Mutational analysis of a nanobody designed against a Mor domain protein

The target was the Mor transcription activator domain-containing protein from Brochothrix thermosphacta.

Target sequence: MLEDKKAWNTVYKEIANYIGEEKTIRLFNAYKGTNIAFPMRLISRESVKKIIASGHPERSVNQLAVETGYSERNIRRLIKELKLESIEVLDNEHVL

Starting nanobody, numbered sequentially along the chain: QVQLVESGGGLVQAGGSLRLSCAASGRLSILATVGWFRQAPGKEREFVAVVDWLDGETDYAHSVKGRFTISRDNAKNTVYLQMNSLKPEDTAVYYCAVLRVTGVGSPRSYWGQGTQVTVSS

Modelled complex:
């Protein structure tokens, strides 16, 4: 009965269309009893900040947006956050 | 990496104006904030003004708000400080600085050699 895909909730039927029934059952068993909200983006905000801050190679806002899947507006916001954090670090080190 | 050359300092009477320029040797990064700092004899270096290289937003020390204006020219890789209504208290060596975010520890800072501004009473 639980192995019968017809009895599954719609979301798991849909997932099974992408990854197959066996992997869908493994996913369900890993998270059963929990509530999961999928982020809209695969790449984490913190990982994008690290990519931006590396500065190598030098990239435009547009290039960063394409590479990370974040909008240009979000990339600009993350750059501003990094700059503010950098000022705080330098202030705490008494460099400024 | 980045070399900064200040110009425009000099001697001026109180109430007068000067415009400082800071030319960068290469194209400045979208990760950069560029600014002016000053140091009077016997005093600690203090913040004067900054401009964000990407979006052009500015910030000022309270002591210079309304009198000084920072601006940028992205095409010329140059930052300006227009100083109006100068006071003897503005007498200092003025330094241009670039603060650049890095991914490896503390941000990098690059400093010019400084230009003297002297305001006589």
């Amino acid at each position: 009965m639980l192995e019968d895909k017809k009895a599954w909730n719609t979301v798991y039927k849909e997932i099974a269309n992408y990854i197959g029934e066996e992997k869908t059952i493994r996913l369900f068993n890993a998270y059963k009893g929990t509530n999961i909200a999928f982020p809209m983006r695969l790449i984490s905000r913190e990982s994008v900040k690290k990519i931006i801050a590396s500065g190598h190679p030098e990239r435009s806002v547009n290039q960063l947006a394409v590479e990370t899947g974040y909008s240009e507006r979000n990339i600009r916001r993350l750059i501003k956050e990094l700059k503010l954090e950098s000022i705080e670090v330098l202030d705490n080190e008494h460099v400024l | 990496q980045v070399q900064l050359v200040e110009s425009g300092g000099g001697l001026v009477q109180a109430g007068g104006s000067l415009r400082l320029s800071c030319a960068a040797s290469g194209r400045l990064s979208i990760l950069a904030t560029v600014g002016w700092f000053r140091q009077a004899p016997g005093k600690e270096r203090e913040f004067v003004a900054v401009v964000d290289w990407l979006d052009g937003e500015t910030d000022y020390a309270h002591s210079v708000k309304g009198r000084f204006t920072i601006s940028r020219d992205n095409a010329k890789n140059t930052v300006y400080l227009q100083m109006n209504s100068l006071k003897p208290e503005d007498t200092a060596v003025y330094y241009c600085a670039v603060l650049r975010v890095t991914g490896v520890g503390s941000p990098r800072s690059y400093w010019g050699q400084g230009t003297q501004v002297t305001v006589s009473s």

All structures and effects on binding were computed from predictions of the complex, and none was measured.

With Leu54Trp installed in CDR2, the nanobody was predicted to be an inferior binder. Neither the starting design nor this variant could be placed reliably on the target, so the cost of the larger aromatic side chain could not be traced to any contact. Leu54 was retained.

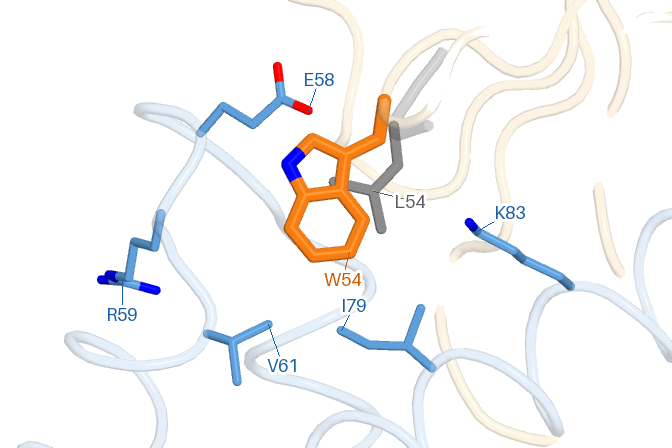
Leu54Trp near target Glu58, Arg59, Val61, Ile79 and Lys83, with the old binder overlaid on the new pose, the old side chain in gray, the new one in orange and target residues in blue. Dashes in these pictures mark polar contacts in a single prediction; a bond that most other predictions lack is treated as absent in the text.

When Asp52Gly was introduced, also in CDR2, predicted binding weakened. The mutation removed a negative charge and made the backbone more flexible, but the binding mode remained uncertain with either residue, leaving the cause unresolved. The starting design was kept.

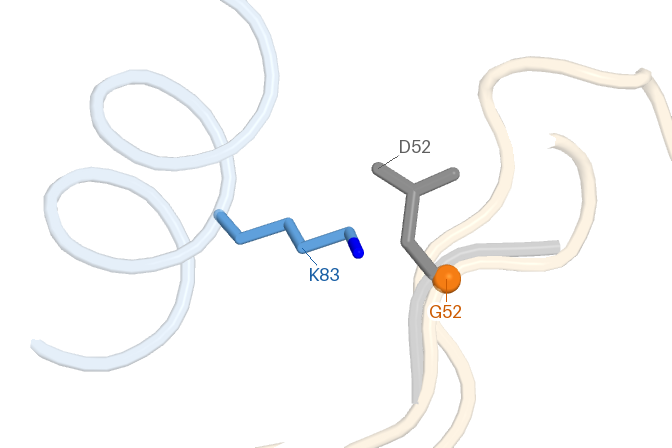
Asp52Gly near target Lys83, with the old binder overlaid on the new pose.

Relative to the starting design, Glu57Asp made the nanobody a better predicted binder. The complex now had a well-defined pose, in which Asp57 of CDR2 formed a salt bridge with Lys80 on a target helix. Aspartate carries the same charge as glutamate on a shorter, less flexible side chain, which may have held the carboxylate in a better position for the lysine. This variant became the best design so far.

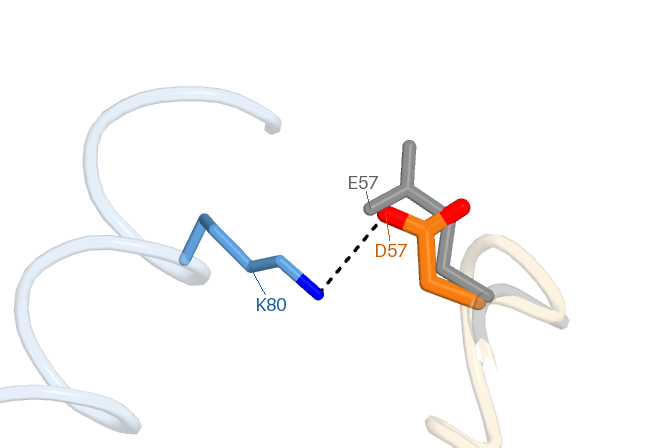
Glu57Asp beside target Lys80.

With Ile30Glu in place, the target was predicted to be engaged far less well than by the best design so far. Ile30 in CDR1 had rested against target Ser60 and Ile79, while its backbone made a hydrogen bond to target Lys83. The variant had no reliable pose, plausibly because a carboxylate is costly to bury against a nonpolar side chain such as that of Ile79. The mutation was discarded.

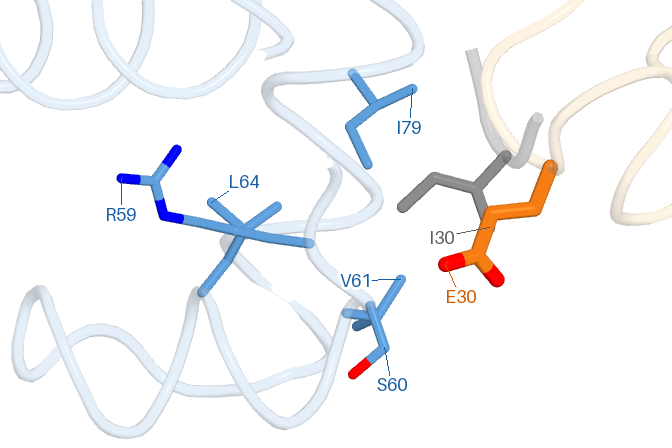
Ile30Glu near target Arg59, Ser60, Val61, Leu64 and Ile79.

Ser29Ile, at the adjacent CDR1 position, was expected to weaken the complex greatly. Ser29 had formed a hydrogen bond with Glu58 in a target loop, and the isoleucine variant could not be positioned with confidence. A branched hydrocarbon side chain cannot donate that bond, which suggested that this site needed a polar group. Ser29 was kept.

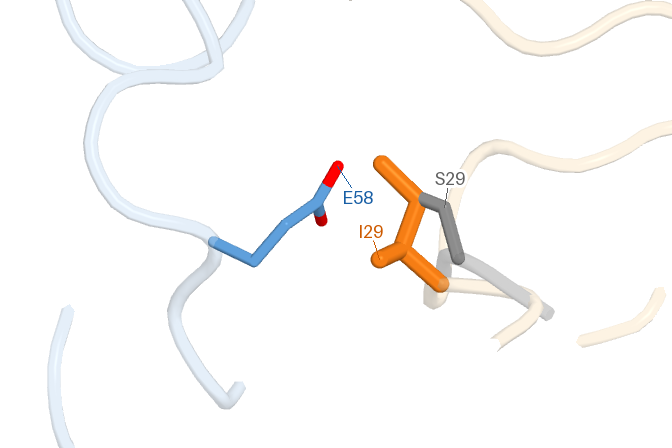
Ser29Ile beside target Glu58, with the variant overlaid on the pose of the earlier design.

Where Thr102Val and Ser109Ala were made together in CDR3, predicted affinity climbed. Thr102 had only grazed target Ala53, and Val102 made similarly light contact with Ala53 and Ser54. Ser109 had lacked a consistent partner, whereas Ala109 brushed target Leu90 and Val95. Elsewhere, binder Val104 gained packing against target Lys50, binder Pro107 gained packing against target Val89, and framework Arg45 formed a hydrogen bond to the backbone of target Val95. The salt bridge from binder Arg100 to target Glu58 was lost, as was the hydrogen bond from binder Ser106 to target Glu93.

Removing the hydroxyl groups may have let CDR3 settle differently, trading exposed polar interactions for closer packing along the target's helices. The contribution of each mutation could not be separated, and both were carried forward.

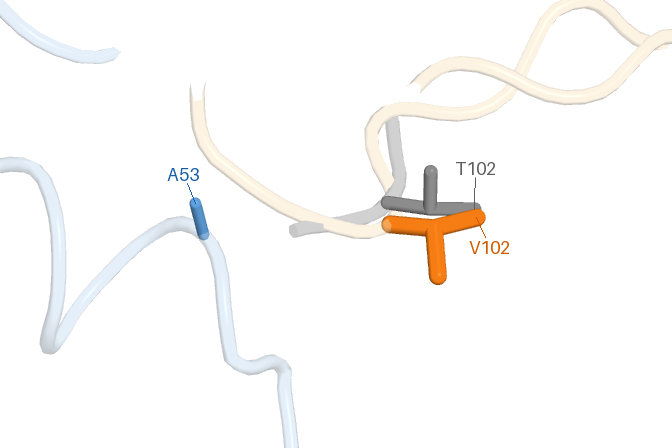
Thr102Val beside target Ala53.

With Ser29Asn installed, the nanobody was predicted to be an inferior binder. Asn29 preserved the hydrogen bond to target Glu58 and also packed against that residue, but binder Leu31 lost its packing against target Ile52. The amide may have been polar enough to preserve the pose, unlike isoleucine, yet large enough to displace CDR1 from a useful hydrophobic contact. Serine was again retained.

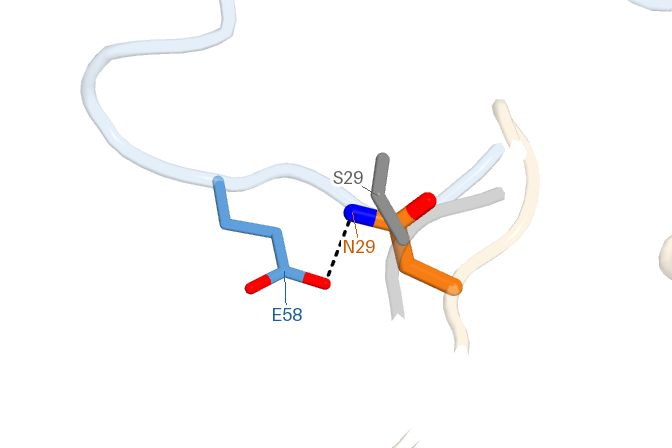
Ser29Asn beside target Glu58.

When Leu31Phe was introduced into CDR1, predicted binding weakened sharply. Leu31 had packed against Ile52 and Ile79, which lie in separate target helices, and with phenylalanine the pose became uncertain. Both side chains are hydrophobic, so shape was the likelier cause: the broad, rigid ring probably did not fit the space that accommodated leucine. The variant was set aside.

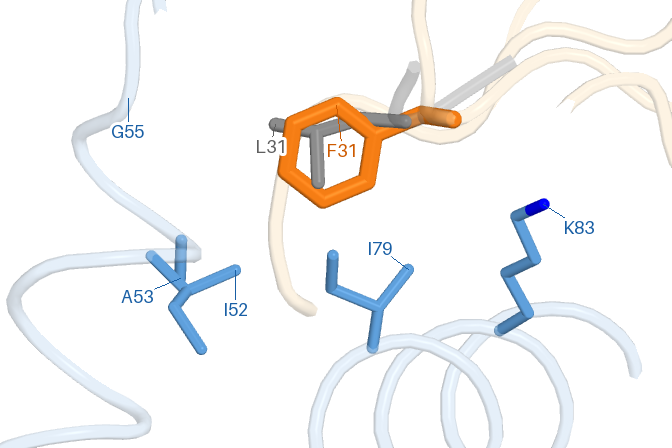
Leu31Phe near target Ile52, Ala53, Gly55, Ile79 and Lys83.

Relative to the best design so far, Ser29Val with Val102Ile made the nanobody a much poorer predicted binder. Ser29 had supplied the hydrogen bond to target Glu58, and Val102 had lain lightly against target Ala53 and Ser54. No dependable pose remained. Loss of the serine hydroxyl could have been sufficient, given the result with Ser29Ile, but the effect of Val102Ile was not isolated. Neither mutation was kept.

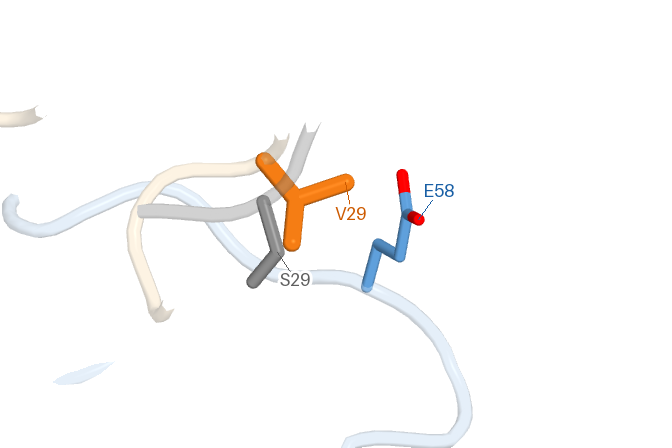
Ser29Val beside target Glu58.

With Val101Phe and Pro107Asn in place in CDR3, the target was predicted to be engaged far less well. Val101 had nestled against target Ala53, Leu82 and Lys83, and Pro107 had lain along target Ser86, Val89 and Leu90. The variant lacked a clear binding mode. Phenylalanine may have crowded the first site, or asparagine may have suited the largely nonpolar second site poorly. The two possibilities could not be distinguished, and both mutations were dropped.

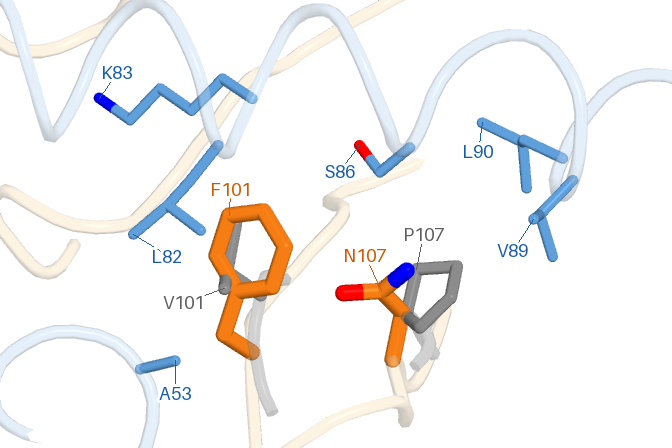
Val101Phe and Pro107Asn near target Ala53, Leu82, Lys83, Ser86, Val89 and Leu90.

Ser29Ala was expected to weaken the complex substantially. Alanine could not replace the hydrogen bond to target Glu58, and the pose was no longer well defined. Because this mutation removed the hydroxyl without adding bulk, crowding alone was unlikely to explain the losses at position 29, and the hydrogen bond itself appeared to matter. The best design so far was unchanged.

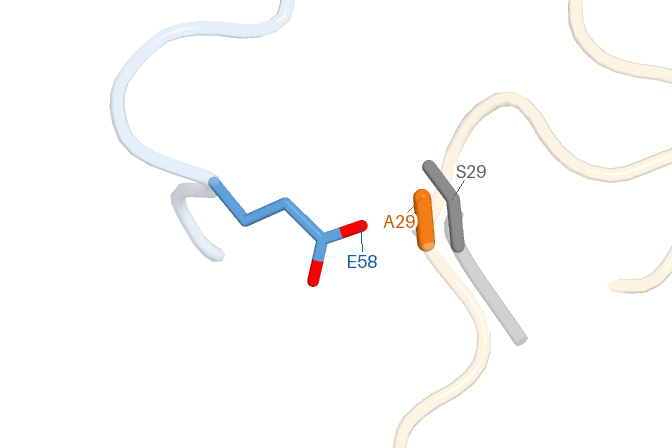
Ser29Ala beside target Glu58.

Where Ser29Ala was combined with Leu99Met, predicted affinity fell steeply. Ser29 had bonded to target Glu58, while Leu99 in CDR3 had packed against target Leu90 and Leu96. This variant also gave no reliable pose. Ser29Ala had caused a large loss by itself, so the result showed only that methionine did not rescue it. The pair was discarded.

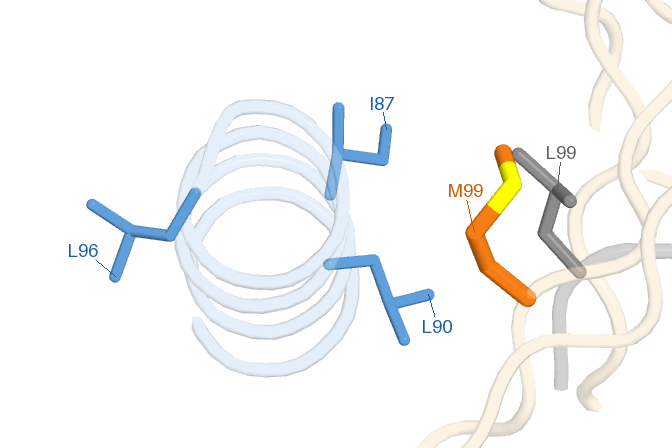
Leu99Met near target Ile87, Leu90 and Leu96.

With Arg100Leu and Ser106Lys installed in CDR3, the nanobody was predicted to be a superior binder. Arg100, having already lost its salt bridge, had made only marginal contact with target Glu58, and Ser106 had no persistent target partner. Neither Leu100 nor Lys106 contacted the target consistently, so the contacts did not explain the gain. An indirect effect on loop conformation was possible, though it could not be assigned to either mutation. Both entered the best design so far.

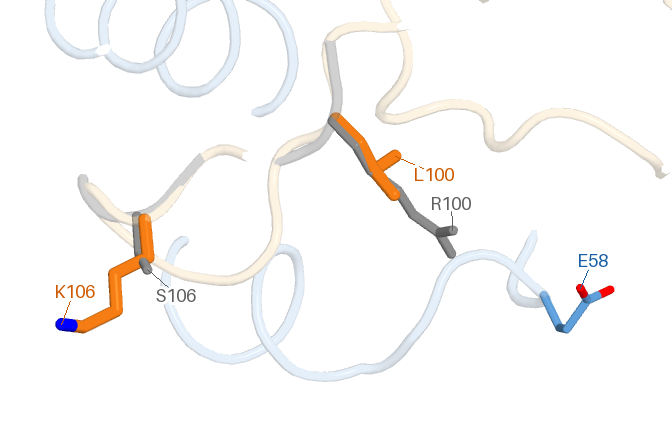
Arg100Leu and Ser106Lys, shown with target Glu58.

When Thr33Arg in CDR1 and Asp52Ala in CDR2 were introduced together, predicted binding weakened markedly. Thr33 had only skimmed target Lys83, but Asp52 had formed salt bridges with target Lys80 and Lys83 and had also packed against the latter. The variant could not be placed reliably. Removing an acid and adding a base near these lysines probably spoiled the charge complementarity. This agreed with the earlier loss from Asp52Gly, although the share due to each mutation was unknown. Neither was retained.

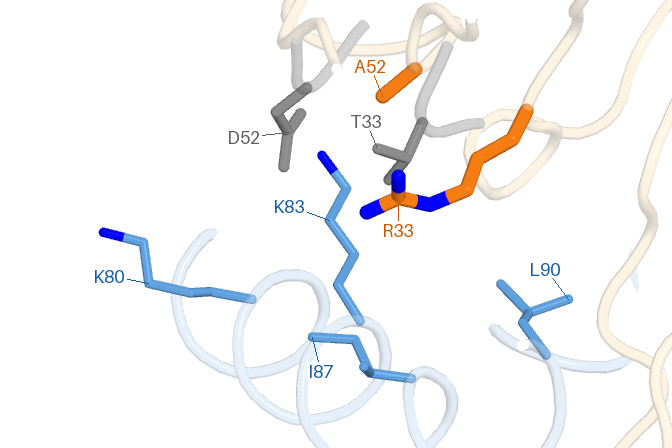
Asp52Ala and Thr33Arg near target Lys80, Lys83, Ile87 and Leu90.

Relative to the best design so far, Pro107Gly made the nanobody a better predicted binder. Pro107 had packed against target Ser86, Val89 and Leu90, whereas Gly107 made only light contact with Ser86 and Leu90. In exchange, binder Thr33 gained packing against target Ile87, and binder Val104 against target Leu82. Replacing the rigid ring with glycine may have freed CDR3 and let the nanobody sit closer to this helix. The mutation was carried forward.

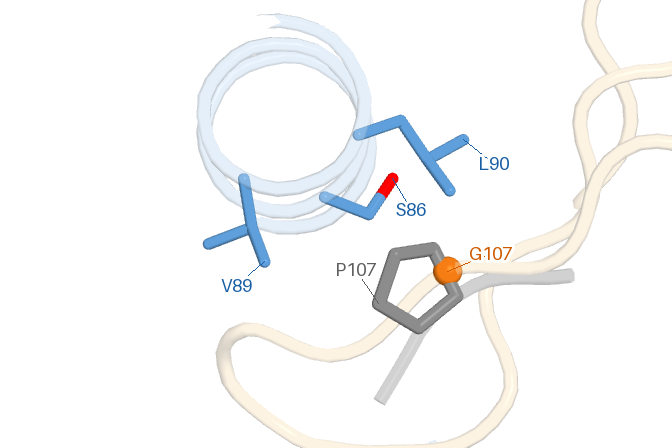
Pro107Gly near target Ser86, Val89 and Leu90.

With Ile30Phe in place, the target was predicted to be engaged about as well as by the best design so far. Phe30 kept the packing against target Ile79 and the backbone hydrogen bond to target Lys83. It added contact with target Ser60, but binder Leu31 lost its packing against Ile79, and these changes may have offset each other. Position 30 thus accepted a larger hydrophobic residue where it had not accepted glutamate. In the absence of a gain, Ile30 was kept.

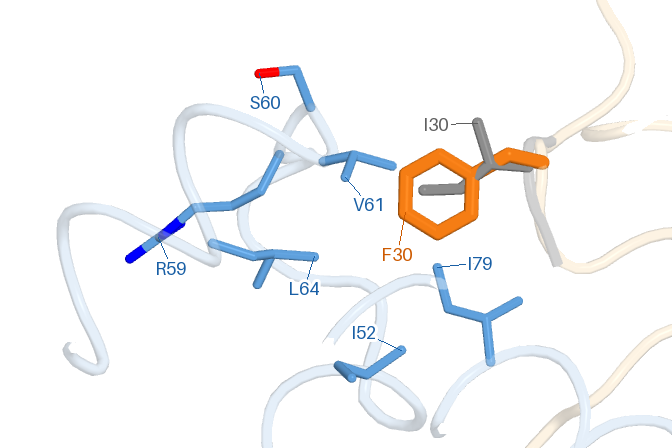
Ile30Phe near target Ile52, Arg59, Ser60, Val61, Leu64 and Ile79.

The best design overall carried Glu57Asp, Arg100Leu, Thr102Val, Ser106Lys, Pro107Gly and Ser109Ala. It was predicted to bind far better than the starting nanobody, and its interface was modelled with confidence.

Final sequence: QVQLVESGGGLVQAGGSLRLSCAASGRLSILATVGWFRQAPGKEREFVAVVDWLDGDTDYAHSVKGRFTISRDNAKNTVYLQMNSLKPEDTAVYYCAVLLVVGVGKGRAYWGQGTQVTVSS

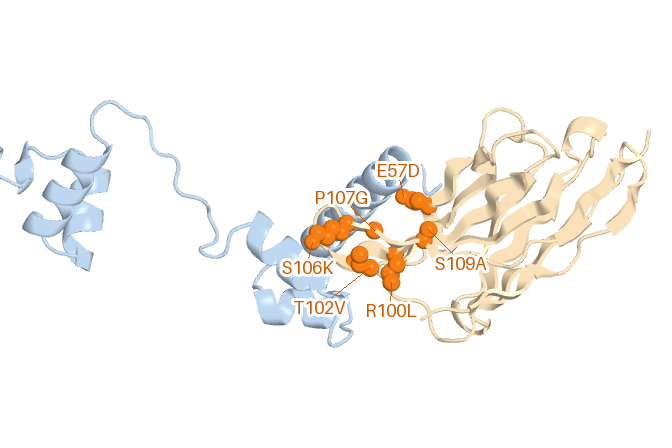
The final complex, with the target in pale blue, the binder in pale orange and the side chains that differ from the start as orange spheres.

Overall, the predictions favored a binder that surrounded the target's lysines with acidic groups and covered the neighboring surface with hydrophobic side chains. In CDR2, Asp52, Asp55 and Asp57 paired with target Lys80, and Asp52 also paired with target Lys83, while Leu54 lay against target Val61 and Ile79. In CDR1, the backbones of Ile30 and Ala32 bonded to target Lys83, and Thr33 packed against target Ile87. A small hydrogen-bond donor was preferred at position 29 near target Glu58, a hydrophobic residue at position 30 against target Ile79, and leucine at position 31 against target Ile52 and Ile79.

In CDR3, Val101 and Val104 together covered target Lys49, Lys50, Ala53, Leu82 and Lys83, and glycine was preferred to proline at position 107. Leu99 packed against target Ile87 and joined framework Phe37 and Trp111 around target Leu96, while framework Arg45 held the backbone of target Val95. The predictions disfavored nonpolar or larger residues at binder position 29, an acid at position 30, phenylalanine at position 31 and loss of the aspartate at position 52. Tryptophan at position 54 was also disfavored, though only in a design whose pose was uncertain.